# Substitutions in an antibody Fv against a Bacteroidales toxin

The target is the toxin component of a Bacteroidales toxin-antitoxin system.

Target sequence: MLRDKEINKILESSSMIVCGYAFMWMEDGNIRIIGLNNPNHALVIRPNGEVLETNMDDVEVEIVIGYWTRNQKYMKEDS

Starting Fv, numbered sequentially along each chain: VH: QVQLQQSGAELMKPGASVKISCKATGYTSTNYVFAWVKQRPGHGLEWIGEILPALGIINYNEKFKGKATFTADTSSNTAYMQLSSLTSEDSAVYYCARRDIFDPDLDYWGQGTTLTVSS VL: DIQMTQTTSSLSASLGDRVTISCRASQDIGIGLNWYQQKPDGTVKLLIYYRSNLASGVPSRFSGSGSGTDYSLTISNLEQEDIATYFCQQFANTEETFGGGTKLEIK

The predicted pose of the binder on its target:
Amino acid sequence: MLRDKEINKILESSSMIVCGYAFMWMEDGNIRIIGLNNPNHALVIRPNGEVLETNMDDVEVEIVIGYWTRNQKYMKEDS
Amino acid sequence: QVQLQQSGAELMKPGASVKISCKATGYTSTNYVFAWVKQRPGHGLEWIGEILPALGIINYNEKFKGKATFTADTSSNTAYMQLSSLTSEDSAVYYCARRDIFDPDLDYWGQGTTLTVSS
Amino acid sequence: DIQMTQTTSSLSASLGDRVTISCRASQDIGIGLNWYQQKPDGTVKLLIYYRSNLASGVPSRFSGSGSGTDYSLTISNLEQEDIATYFCQQFANTEETFGGGTKLEIK
């Protein structure tokens, strides 16, 4: 399974990486999260954790929001 | 199987400085945070702050700014906390904790370091 | 700054009991809460992460719940090894805070 090229492109555009999810600031100030082990799964949230769009199930969403909540203070904002 | 070993108990005089170490052993990644916590009898746990060495990020609890200073040596997986201008209010057990940024299960605490400040 | 309050500072219960330890936040913290156990020898370990997720190696008799400002740790079928002090900890903002702790004793 050749995911290294896809992962590298995601890593280059992401504000915070790894542990199965990439977190990216969007131009509108929202955050897009992509599952690196299941890249068809995505989540878009507001900075406060409000879900805007997702095809993840509820259990995955809660865990991913936990990752965001725990670590958002370390994310580099796009300049 | 990460283990944290803190430096030993310290007996200090008021006005001195002390440096407490916290060495992590076992499987390590570059995406981890060391946090420091103070525990006094009757005061519970106080978060002093944290250091994320991979990104050069340090956050202090406002109460401890000017009191505590964090450094880390990534080659030895060791974090340090220096406490300056010691007073009796600094007498406590100090814990370090290390957590992985993305795996919340990987959250380990050291054994604690007892600091006694007396004249 | 978000303050965490554990109103009950100590609690006595019998083996086999179901006990609930409460934690209140000064504002909505969502899932931004962990629970820690400190044994009498000072050893600290994670019990519950992100409000309700059981940490590895923790017995299933432990569970976490809550939302908004009100959170609970529940221990069903209390065992001797559960003698400890239990702390909640919020991580919803940059400066993290702990509750004051609840010491659990077996009578």

All structures and binding effects described here are predicted by computation, not measured.

## 1. L:Q89→E and L:E96→W

Both substitutions lie in CDR-L3 (L: and H: mark the binder's light and heavy chains; unprefixed residues are the target's). L:Q89 grazes R70, while L:E96 forms salt bridges with R70 and K73.

Predicted affinity is far lower than for the starting parent, and no reliable pose emerges. Losing the salt bridges is a likely cause, although the substitutions are not separated.

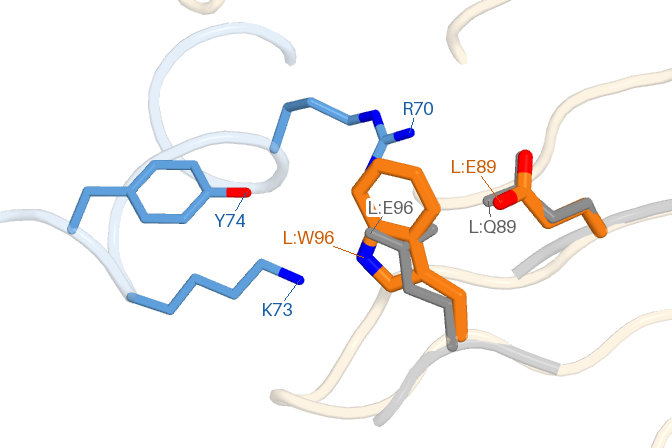
L:E96→W and L:Q89→E overlaid on the parent's pose near R70, K73 and Y74, with old side chains gray, new ones orange and target residues blue. In every panel, a dashed line is a polar contact in that particular model; some don't hold up in repeat predictions, and the text doesn't count them.

## 2. H:V33→P

H:V33, in CDR-H1, packs against the target's helical Y74.

Computed binding goes down, and the complex cannot be modelled confidently. Proline lacks an amide hydrogen and restricts the backbone, so it may distort this support for Y74.

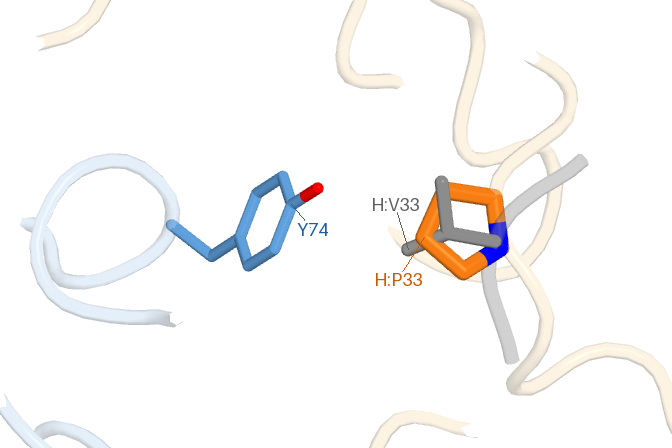
H:V33→P beside target Y74.

## 3. H:F102→W

In CDR-H3, H:F102 rests on the strand residues I17 and V18 and the loop residue C19.

Predicted affinity is essentially unchanged, so the parent stays. Tryptophan keeps I17 and V18 but loses C19; extra aromatic surface apparently adds little here.

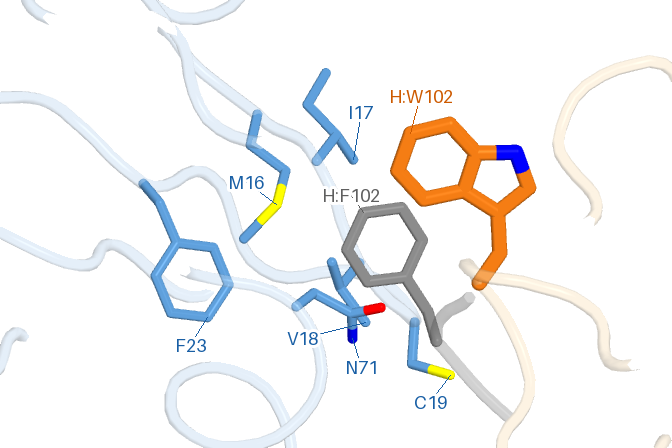
H:F102→W with target M16, I17, V18, C19, F23 and N71.

## 4. H:L55→S and L:Y50→V

H:L55, in CDR-H2, only brushes Y74. L:Y50, in CDR-L2, lies across the helical residues G66, Y67 and R70.

Computed binding holds roughly steady, and neither substitution is kept. Serine makes no lasting contact, valine reaches only G66, and the H:I101 backbone loses its hydrogen bond to N71. A new backbone hydrogen bond between H:F102 and C19, with L:N53 packing on I63, may compensate.

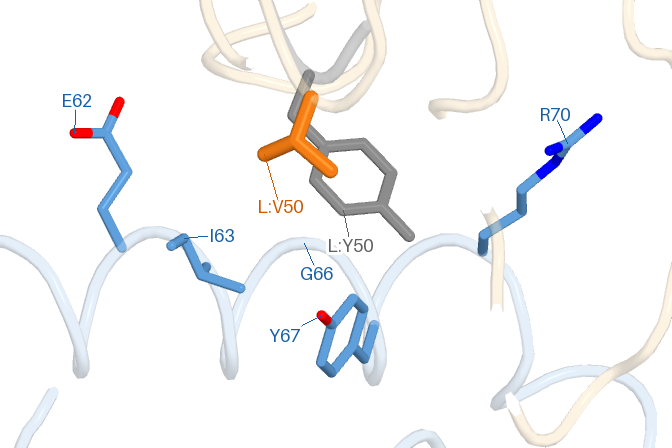
L:Y50→V with target E62, I63, G66, Y67 and R70.

## 5. H:F102→M and L:Y50→F

This design replaces the ring covering I17, V18 and C19, and removes the hydroxyl from the ring covering G66, Y67 and R70.

Predicted affinity is higher, and the design becomes the parent. L:F50 keeps the tyrosine's contacts and adds I63, while H:M102 packs only on V18 and the H:I101 hydrogen bond to N71 disappears. A less polar ring may suit I63, but either substitution could supply the gain.

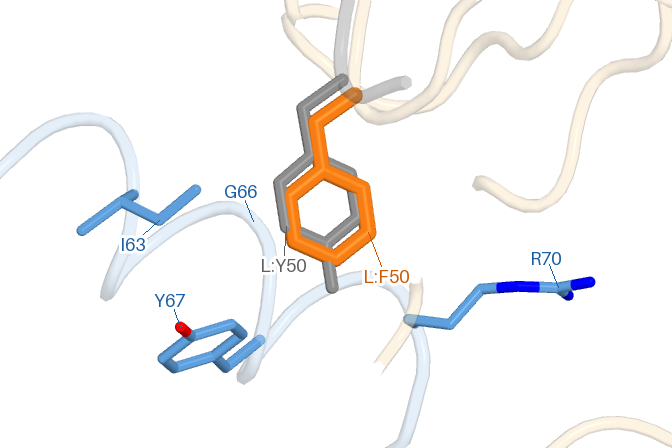
L:Y50→F with target I63, G66, Y67 and R70.

## 6. H:R99→P and L:F50→Y

H:R99, in CDR-H3, packs against R70 despite their like charges and hydrogen-bonds to N71 and Y74. L:F50 spans I63, G66, Y67 and R70.

Computed binding goes down from the new parent. Proline merely grazes R70 and cannot make arginine's hydrogen bonds, while tyrosine gives up I63. These losses probably outweigh any relief of charge repulsion.

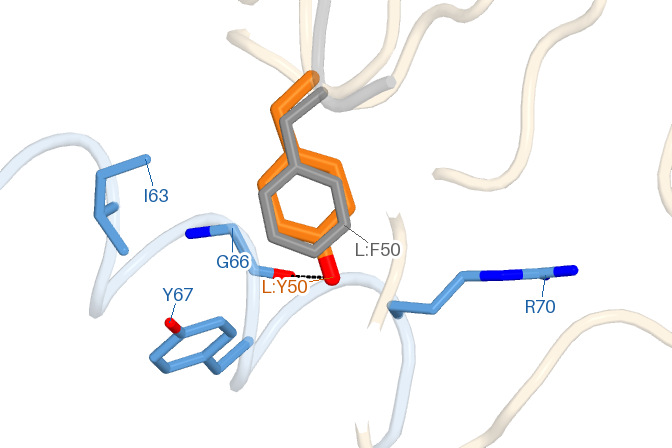
L:F50→Y with target I63, G66, Y67 and R70.

## 7. H:L52→M and L:F91→Y

H:L52, in CDR-H2, packs on Y74; L:F91, in CDR-L3, packs on T69 and R70.

The pair gives lower predicted affinity. Both new residues keep their partners, but the surroundings shift. The backbone of H:D100 and H:I101 gains hydrogen bonds to R70, and H:I101 also to N71. Meanwhile R70 loses its salt bridge to L:E96 and its packing with H:R99, and L:F50 leaves I63. The added hydroxyl may disturb R70, although the methionine could also contribute.

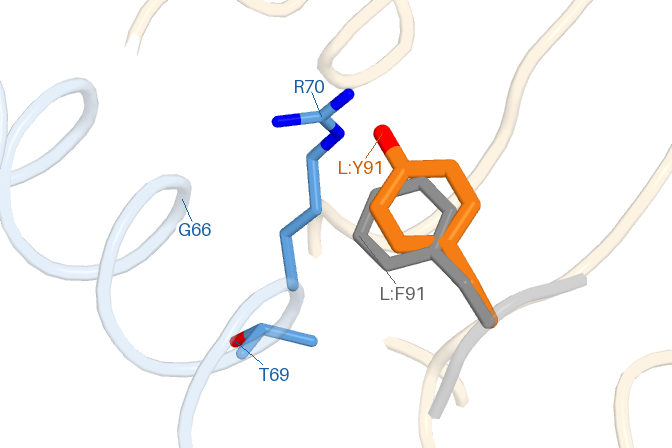
L:F91→Y with target G66, T69 and R70.

## 8. H:N59→S and H:R99→I

H:N59, in CDR-H2, lightly touches K73 and Y74. H:R99 lies against R70 and hydrogen-bonds to N71 and Y74.

Computed binding goes down sharply, with no dependable pose. Isoleucine, like proline, has no side-chain hydrogen-bond donor, which suggests that arginine's polar reach matters. Neither replacement is tested alone, however.

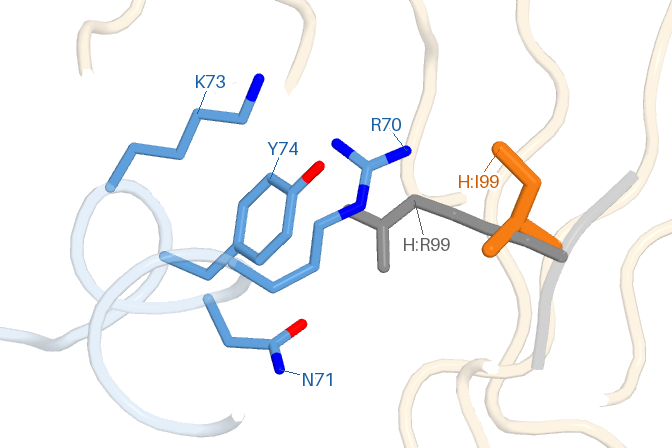
H:R99→I overlaid on the parent's pose near target R70, N71, K73 and Y74.

## 9. H:L52→F

The leucine packed against Y74 becomes an aromatic residue.

Predicted affinity stays about level, and the parent is retained. Phenylalanine still meets Y74, and H:I101 gains packing on N71 and Y74. The position seems to accept either hydrophobic shape.

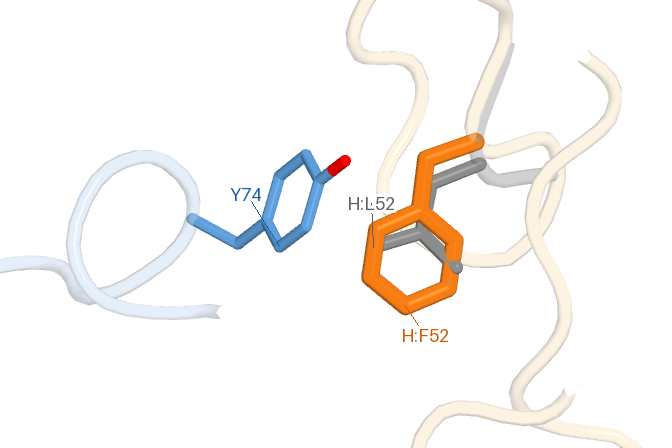
H:L52→F beside target Y74.

## 10. H:L52→F, H:L106→S and L:A92→F

H:L52 contacts Y74, while H:L106, in CDR-H3, has no persistent target contact. L:A92, in CDR-L3, just reaches T69 and Q72.

Computed binding goes up, and all three substitutions pass into the new parent. L:F92 extends to the loop residue N48, H:F52 stays on Y74, and H:I101 gains N71; H:S106 remains uninvolved. Since H:L52→F alone is neutral, the N48 contact is a plausible explanation, though an indirect effect of the serine cannot be excluded.

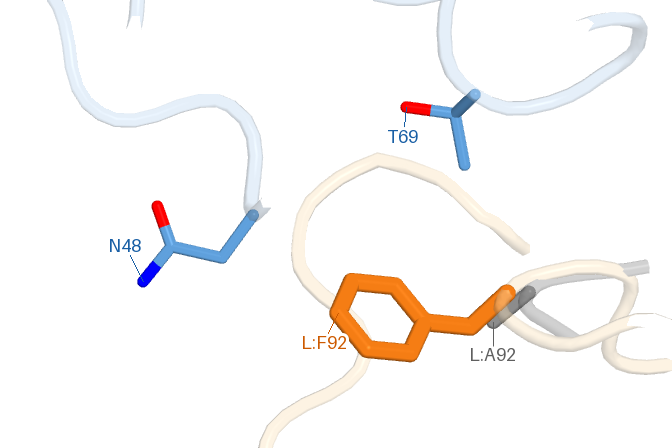
L:A92→F with target N48 and T69.

## 11. L:E96→A

This substitution removes the carboxylate that pairs with R70 and K73.

Predicted affinity is much lower. Alanine makes no stable target contact. Because nothing else is substituted, the loss belongs to this position, and most likely reflects leaving the two basic residues without this shared counter-charge.

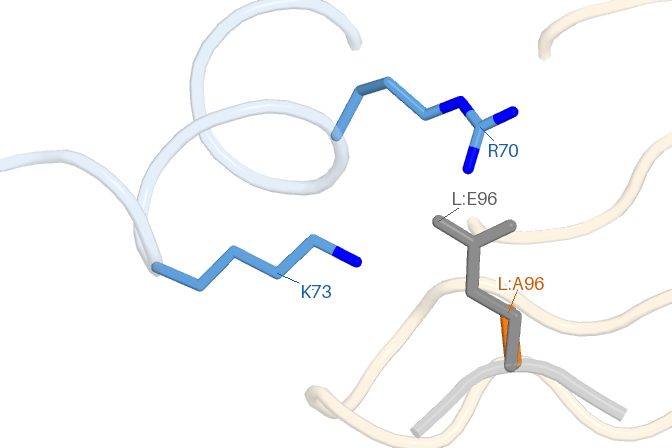
L:E96→A with target R70 and K73.

## 12. L:F50→Y and L:F91→W

Both rings flank R70, with L:F50 also covering I63, G66 and Y67, and L:F91 covering T69.

Computed binding goes down steeply. Tyrosine retains only Y67 and R70, tryptophan trades T69 for G66, and L:I31 loses I65. CDR-H3 contacts rearrange too, with H:M102 moving from V18 to I17. Tyrosine at L:50 is accommodated in the starting design, so the bulky tryptophan may be what displaces the binder.

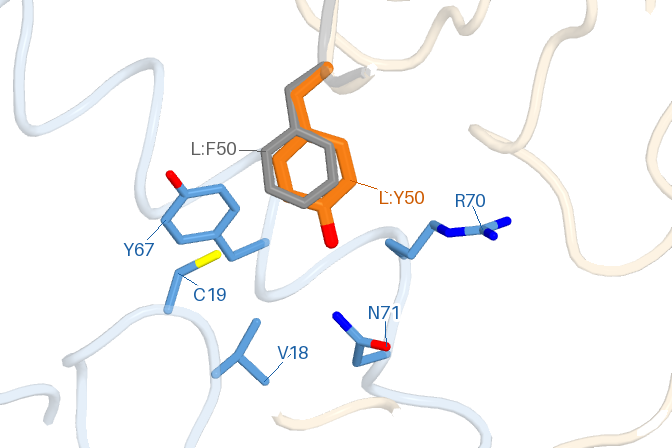
L:F50→Y, with the parent overlaid on the new pose, near target V18, C19, Y67, R70 and N71.

## 13. H:F52→Y

A hydroxyl is added to the ring that packs on Y74.

There is little change in predicted affinity, and phenylalanine stays. Tyrosine preserves the packing, and H:I101 gains contact with Y74. The hydroxyl finds no hydrogen-bond partner on the target, which may explain its small effect.

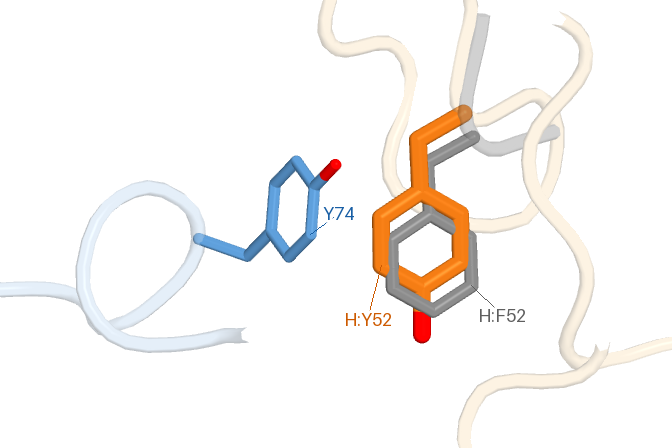
H:F52→Y beside target Y74.

## 14. H:M102→D

H:M102 packs on V18 in the target's strand.

Predicted affinity is higher, making this design the parent. Aspartate packs on C19 and hydrogen-bonds to its backbone, while neighbouring H:I101 takes over V18 and adds Y74. A short acceptor side chain appears to use this site better than a large hydrophobic one, especially with the neighbour supplying the packing.

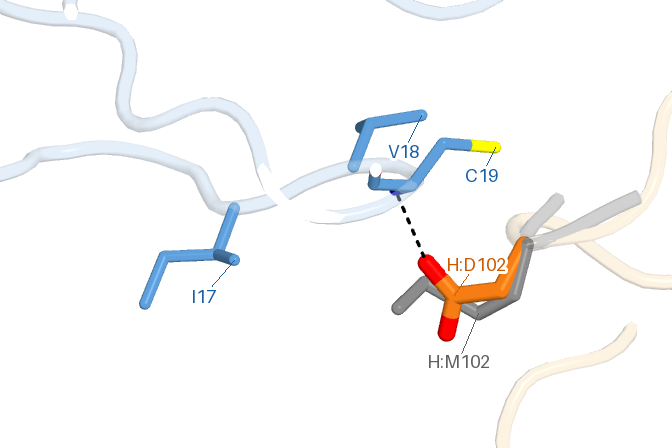
H:M102→D with target I17, V18 and C19.

## 15. H:E50→Y and H:F52→M

In CDR-H2, H:E50 packs on K73 and Y74, forming a salt bridge with the first and a hydrogen bond with the second. H:F52 also packs on Y74.

The design has far lower predicted affinity. The new residues preserve the packing, but the glutamate's polar bonds vanish. L:T94 also loses K73, and H:R99 loses its hydrogen bond to the R70 backbone. The missing carboxylate is the likelier cause, although methionine at H:52 also accompanies the decline in design 7.

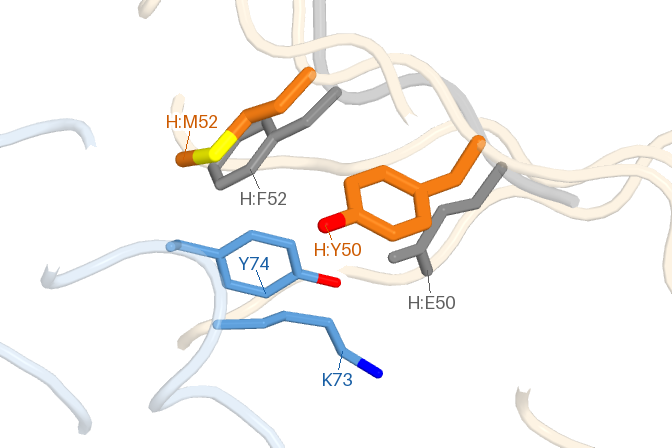
H:E50→Y and H:F52→M with target K73 and Y74.

## 16. H:L55→I, H:D102→A and L:F50→V

H:L55 skims Y74, H:D102 bonds to the C19 backbone, and L:F50 covers I63, G66, Y67 and R70.

Computed binding goes down by a wide margin. Isoleucine packs on Y74 and H:P104 gains C19, but alanine scarcely reaches C19, valine keeps only G66, and H:I101 loses V18 and Y74. Valine is tolerated in design 4, where H:F102 hydrogen-bonds to C19, so weakening both sites together may be the problem.

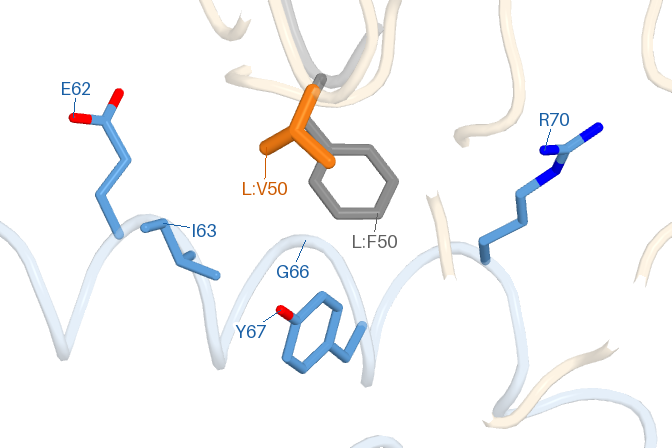
L:F50→V with target E62, I63, G66, Y67 and R70.

## 17. L:Y49→N, L:F91→S and L:E96→L

The framework residue L:Y49 lightly touches I63. L:F91 packs on T69 and R70, and L:E96 pairs with R70 and K73.

Predicted affinity is far lower, and no convincing pose is found. Given design 11, losing the glutamate could be enough; removing the rings may add to the cost.

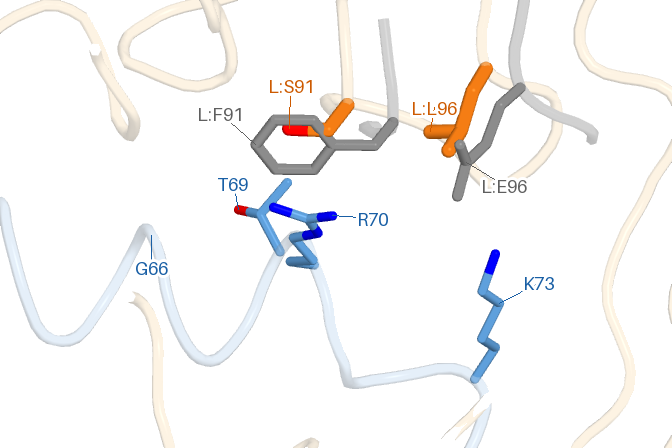
L:F91→S and L:E96→L with target G66, T69, R70 and K73.

## The resulting binder

Design 14 is the best overall, with a confidently modelled interface and much higher predicted affinity than the start. It carries H:L52→F, H:F102→D, H:L106→S, L:Y50→F and L:A92→F.

Its sequence: VH: QVQLQQSGAELMKPGASVKISCKATGYTSTNYVFAWVKQRPGHGLEWIGEIFPALGIINYNEKFKGKATFTADTSSNTAYMQLSSLTSEDSAVYYCARRDIDDPDSDYWGQGTTLTVSS VL: DIQMTQTTSSLSASLGDRVTISCRASQDIGIGLNWYQQKPDGTVKLLIYFRSNLASGVPSRFSGSGSGTDYSLTISNLEQEDIATYFCQQFFNTEETFGGGTKLEIK

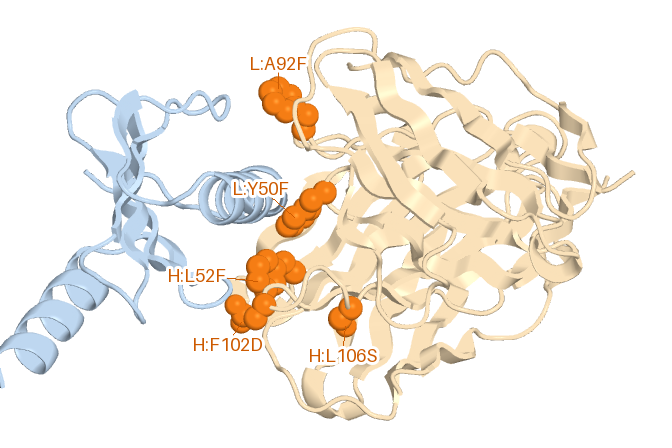
The whole complex, with the target pale blue, the binder pale orange and side chains that differ from the start as orange spheres.

## What this target wants

The predictions favor acidic partners for the target's R70 and K73: L:E96 most clearly, and probably H:E50. H:R99 seems worth keeping for its hydrogen bonds despite the nearby positive charge, and L:R51 pairs with E62.

Around this polar centre, they favor hydrophobic packing. H:V33, H:I57, H:I101 and leucine or an aromatic residue at H:52 surround Y74. Phenylalanines at L:50 and L:91 cover the helical surface from I63 to R70, and one at L:92 reaches N48. At H:102, aspartate bonded to the C19 backbone is preferred.

The models argue against removing either glutamate and against proline at H:33. Less certainly, because other substitutions accompany them, they disfavor replacing H:R99, enlarging L:F91, and shrinking L:50 and H:102 together.